# Reshaping an antibody interface on a PTS transporter IIB subunit

The target is subunit IIB of a Lactobacillales lactose/cellobiose PTS transporter: MIEAEAKTATEEAVVVAEAQLDAKTEKKVIESLAKGKENINVLVLCAGAGTSAMLANALKEGAEKYDAPITADAGAYGSHYEIMSDYDVIVLAPQVNSYYDDIKKDTDNLGIKLLATKGAEYIALTRDPEKAIEYILSEV

The starting binder is an antibody Fv: VH: QVQLVQSGAEVKKPGASVKVSCKAFGYNFTKGGIHWVRQAPGQGLEWVGWIHPKNGITRYAQKFQGRVTMTRDTSISTAYMELSRLRSDDTAVYYCARPGDNEGGELASWGQGTMVTVSS VL: DIQMTQSPSSVSASVGDRVTIACQASQYIDTRVNWYQQRPGKAPQLLIYAASNLHSGVPSRFSGSGSGTDFTLTINSLQPEDFATYYCQQFIKLPRTFGGGTKLEIK

Binder residues carry H: (heavy) or L: (light), and target residues have no prefix. Numbering is sequential along each chain.

At the center of the site are the strand ending at A76 and the loop carrying Y77, G78, S79, Y81 and E82. The light chain reaches toward A47, Y99 and D102, while CDR-H2 faces S85, D86, D106 and L110. All structures and outcomes here are computed, with no experimental confirmation.

## Round 1: L:D30I + L:L94P

L:D30 rests against A47, and L:L94 against Y81. Predicted binding is essentially unchanged, so the starting sequence remains the working design.

The isoleucine turns to Y99, the proline still covers Y81, and H:H52 shifts from E82 to D86. This looks like an even trade of contacts.

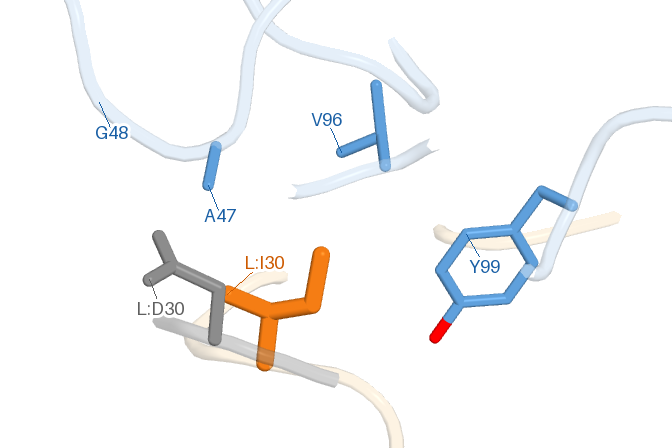
L:D30I, old side chain gray and new orange, with target residues A47, G48, V96 and Y99 in blue. Each close-up shows one of several predicted models, with close polar atoms joined by dashes; some don't hold up in repeat predictions, and the text doesn't count them.

## Round 2: L:Y28F + L:R96G

L:Y28 hydrogen-bonds to Y99 through its backbone, and L:R96 bonds to the G78 backbone. In the model, the pair appears to weaken binding, and it is dropped.

Phenylalanine preserves the Y99 bond, but glycine cannot reach G78, and H:W50 loses its bond to E82. Position 96 is the likelier cause, though neither substitution is tested alone.

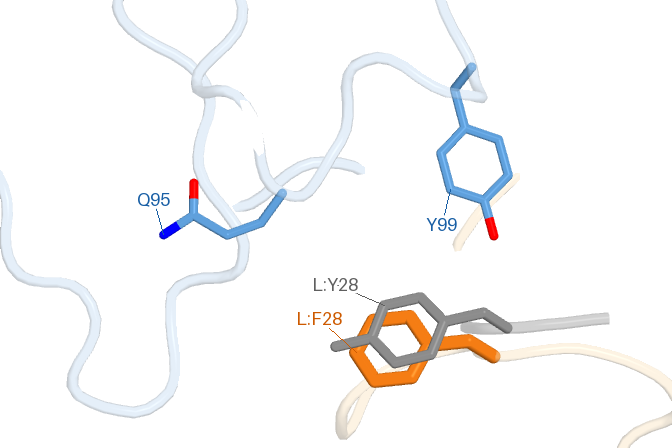
L:Y28F beside Q95 and Y99.

## Round 3: L:R32H + L:L94P

L:R32 hydrogen-bonds to the backbones of C46, A47 and Y77, while L:L94 covers Y81. Together these substitutions are predicted to impair binding severely, and neither is kept.

The complex has no reliable pose to inspect. The proline was tolerated in round 1, so suspicion falls on histidine, whose ring may fit poorly against those backbone groups.

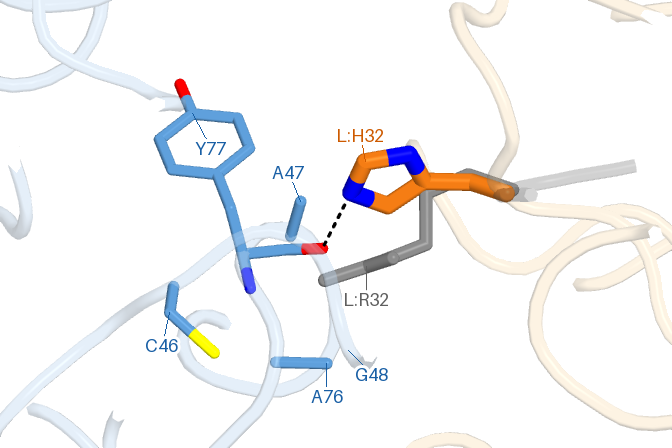
L:R32H among C46, A47, G48, A76 and Y77.

## Round 4: H:E103D + L:D30K

The H:E103 backbone bonds to S79, and L:D30 touches A47. This variant is modelled as a much weaker binder than the working design, which stands.

Its placement on the target is uncertain, so contacts cannot tell us whether the shorter acid or the charge reversal matters more.

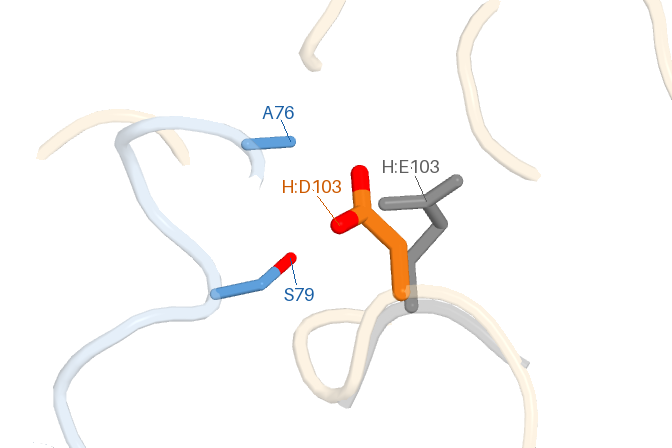
H:E103D, laid onto the earlier design's pose, near A76 and S79.

## Round 5: H:G32F + L:L94I

H:G32 only grazes E82, and L:L94 lies against Y81. Predicted affinity declines, and the pair is set aside.

The phenylalanine finds no stable partner, while isoleucine retains Y81. The contacts do not explain the loss.

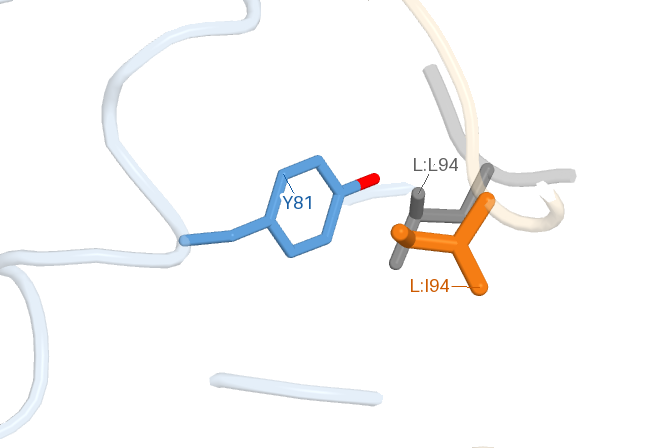
L:L94I beside Y81.

## Round 6: L:D30L + L:R32Q + L:R96Y

L:D30 touches A47, L:R32 holds the backbones of C46, A47 and Y77, and L:R96 holds that of G78. Computed binding increases, and all three substitutions enter the working design.

Leucine keeps the A47 contact, glutamine the A47 and Y77 bonds, and tyrosine the G78 bond. Neutral residues may do similar work at a lower cost of shedding water, but the credit belongs to the set.

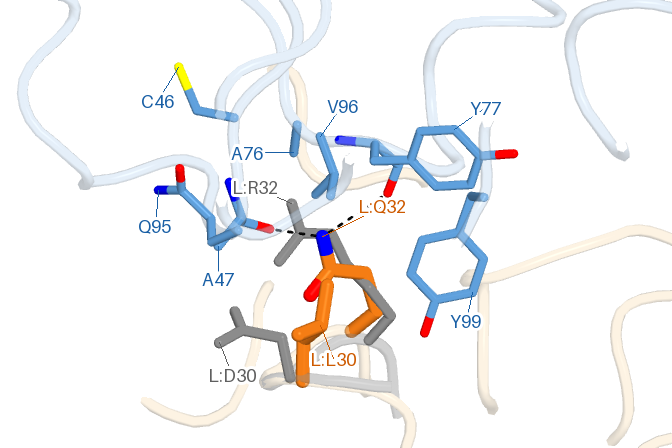
L:R32Q and L:D30L with C46, A47, A76, Y77 and Y99.

## Round 7: H:E103D + L:F91V

H:E103 now lies against G75 and bonds through its backbone to A76 and S79, while L:F91 covers G78. The modelled binder comes out far worse, so the working design stays.

Aspartate keeps those contacts and adds a bond to the G50 backbone. Valine scarcely reaches the target, and the heavy chain loses two bonds to E82 and a salt bridge to D86. Lost aromatic packing is a plausible cause, but H:E103D has now accompanied two large declines.

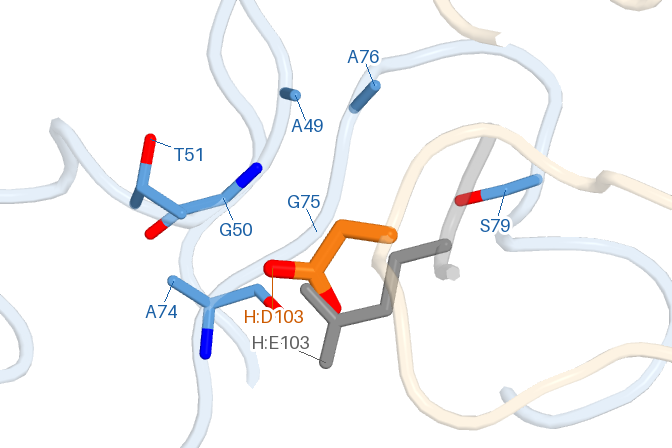
H:E103D near G50, G75, A76 and S79.

## Round 8: H:H35Y + L:Q32Y

H:H35 hydrogen-bonds to E82, and L:Q32 to the A47 and Y77 backbones. The two tyrosines are expected to impair binding greatly and are discarded.

No dependable pose emerges. Either ring could crowd a polar contact, and round 3 also put a ring at light-chain position 32.

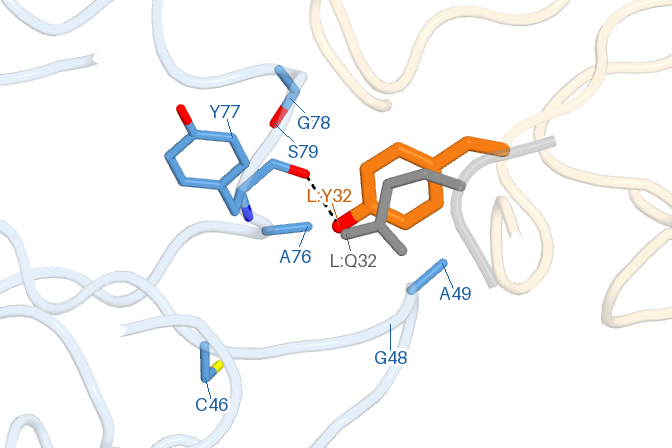
L:Q32Y with C46, G48, A76 and Y77.

## Round 9: H:I57Y + L:I29L

H:I57 leans on L110, and L:I29 just brushes Y99. The variant is predicted to bind about as well as the working design and is not adopted.

Tyrosine keeps L110 and adds hydrogen bonds to D106 and N109, while leucine makes no lasting contact. Bonds at this edge of the site may simply replace bonds to water.

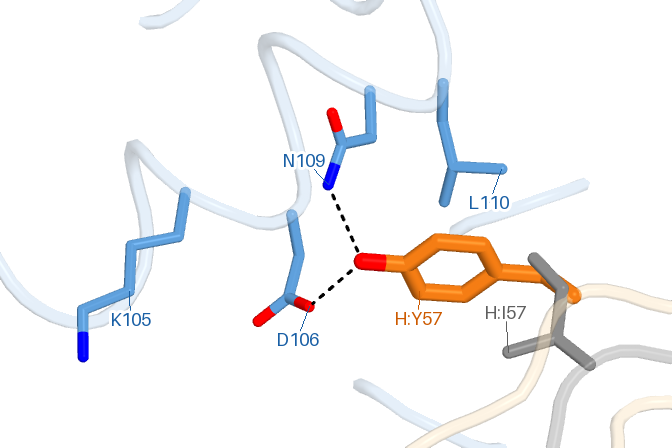
H:I57Y beside K105, D106, N109 and L110.

## Round 10: H:P53T + H:E103I

H:P53 has no regular target contact, whereas H:E103 meets G75, A76 and S79. Predicted affinity improves, and both substitutions are carried forward.

Isoleucine packs against A49 and A76, keeping the S79 bond but giving up the one to A76. Threonine stays off the target, although neighboring H:H52 gains a bond to D86. Removing a charge beside the strand may help, as may a subtle adjustment of CDR-H2.

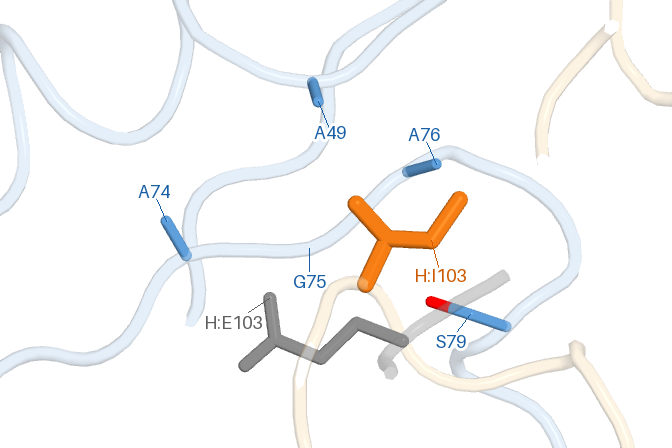
H:E103I with A49, A74, G75, A76 and S79.

## Round 11: L:F91Y + L:I92T + L:L94F

L:F91 covers A76 and G78, and L:L94 touches Y81. L:I92 sits against Y77 and Y99, its backbone bonded to Y81. Computed binding falls sharply, and the trio is rejected.

Tyrosine loses A76, and the Y81 bond moves from position 92 to 94. Threonine still touches both target rings but offers less nonpolar surface. CDR-L3 may need a precise fit, though the three effects cannot be separated.

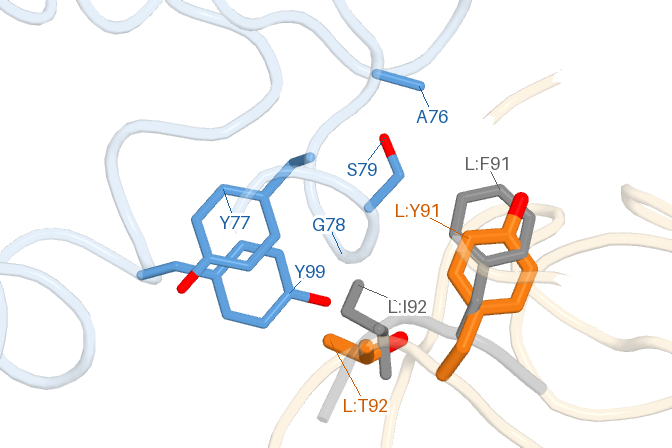
L:I92T and L:F91Y with A76, Y77, G78, S79 and Y99.

## Round 12: H:I103E + L:I92V

H:I103 contacts A49 and A76, and L:I92 contacts Y77 and Y99. In the model this pair leaves the binder worse, and it is not retained.

Glutamate resumes its earlier contacts, and valine keeps the same partners with one carbon fewer. The restored charge, looser packing or both could be responsible.

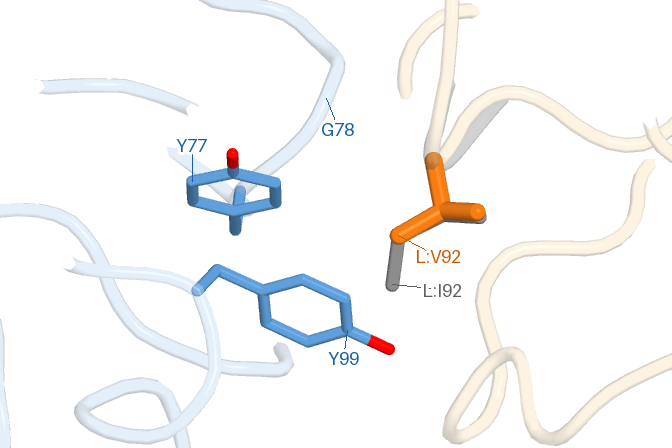
L:I92V near Y77, G78 and Y99.

## Round 13: H:G104L + H:G105N + L:Y96F

Both glycines lightly touch S79, while L:Y96 bonds to the G78 backbone and rests on Y81. The combination is predicted to impair binding, so the working design is unchanged.

Leucine gains packing on A76 and asparagine on S79. Phenylalanine keeps Y81 but lacks the hydroxyl for G78, and L:I92 loses its Y81 bond. As in round 2, the missing G78 bond is a reasonable suspect.

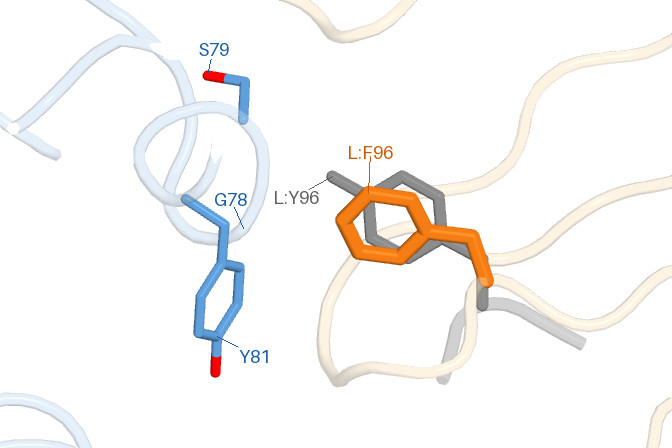
L:Y96F beside G78, S79 and Y81.

## Round 14: H:I103N + H:G104D

H:I103 lies against A49 and A76, and H:G104 skims S79. This variant is modelled as a stronger binder and becomes the working design.

Asparagine bonds to the A74 backbone, restores main-chain pairing with A76, keeps S79 and touches I83. Aspartate takes over A49 and bonds to the G50 backbone, while L:T31 and L:A50 engage G48. Better pairing with exposed target backbone probably underlies the joint gain.

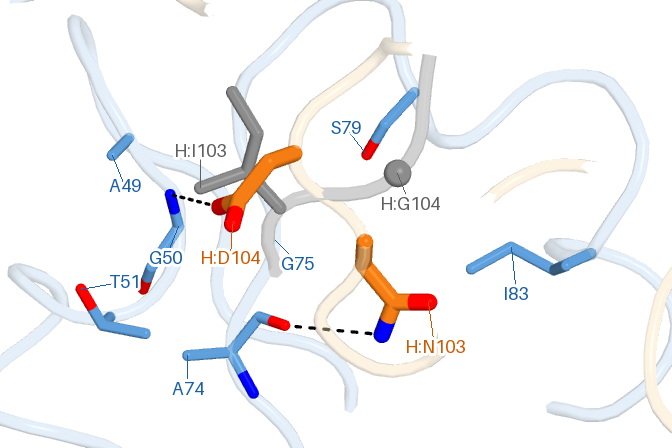
H:I103N and H:G104D with A49, G50, A74, S79 and I83.

## The resulting design

The best design overall comes from round 14 and is predicted to bind far better than the start. It carries H:P53T + H:E103N + H:G104D + L:D30L + L:R32Q + L:R96Y.

Its sequence is: VH: QVQLVQSGAEVKKPGASVKVSCKAFGYNFTKGGIHWVRQAPGQGLEWVGWIHTKNGITRYAQKFQGRVTMTRDTSISTAYMELSRLRSDDTAVYYCARPGDNNDGELASWGQGTMVTVSS VL: DIQMTQSPSSVSASVGDRVTIACQASQYILTQVNWYQQRPGKAPQLLIYAASNLHSGVPSRFSGSGSGTDFTLTINSLQPEDFATYYCQQFIKLPYTFGGGTKLEIK

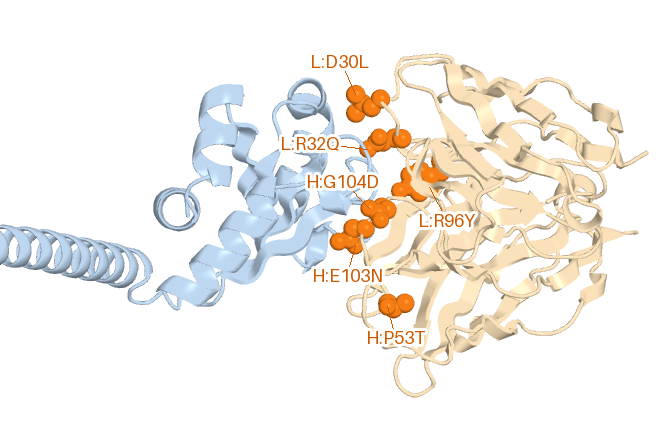
The final complex, target pale blue and binder pale orange, with side chains that differ from the start as orange spheres.

## What this target wants

The predictions favor polar side chains that reach the target's backbone: L:Q32 for G48 and Y77, L:Y96 for G78, H:N103 for A74, and H:D104 for G50. Around these they favor closely fitted nonpolar residues, with L:F91 on A76 and G78, L:I92 on Y77 and Y99, L:L30 on Y99, and L:L94 on Y81. The target's acids are met by H:H35 at E82, H:H52 at D86, L:K93 at D102 and H:R59 at D106, though the last three are never varied.

Every substitution comes with others, so the cautions are inferences. The predictions argue against rings at light-chain position 32, smaller residues in place of L:F91 or L:I92, aspartate at heavy-chain position 103, and losing the G78 bond. Extra contacts alone, such as those of H:Y57, need not raise predicted affinity.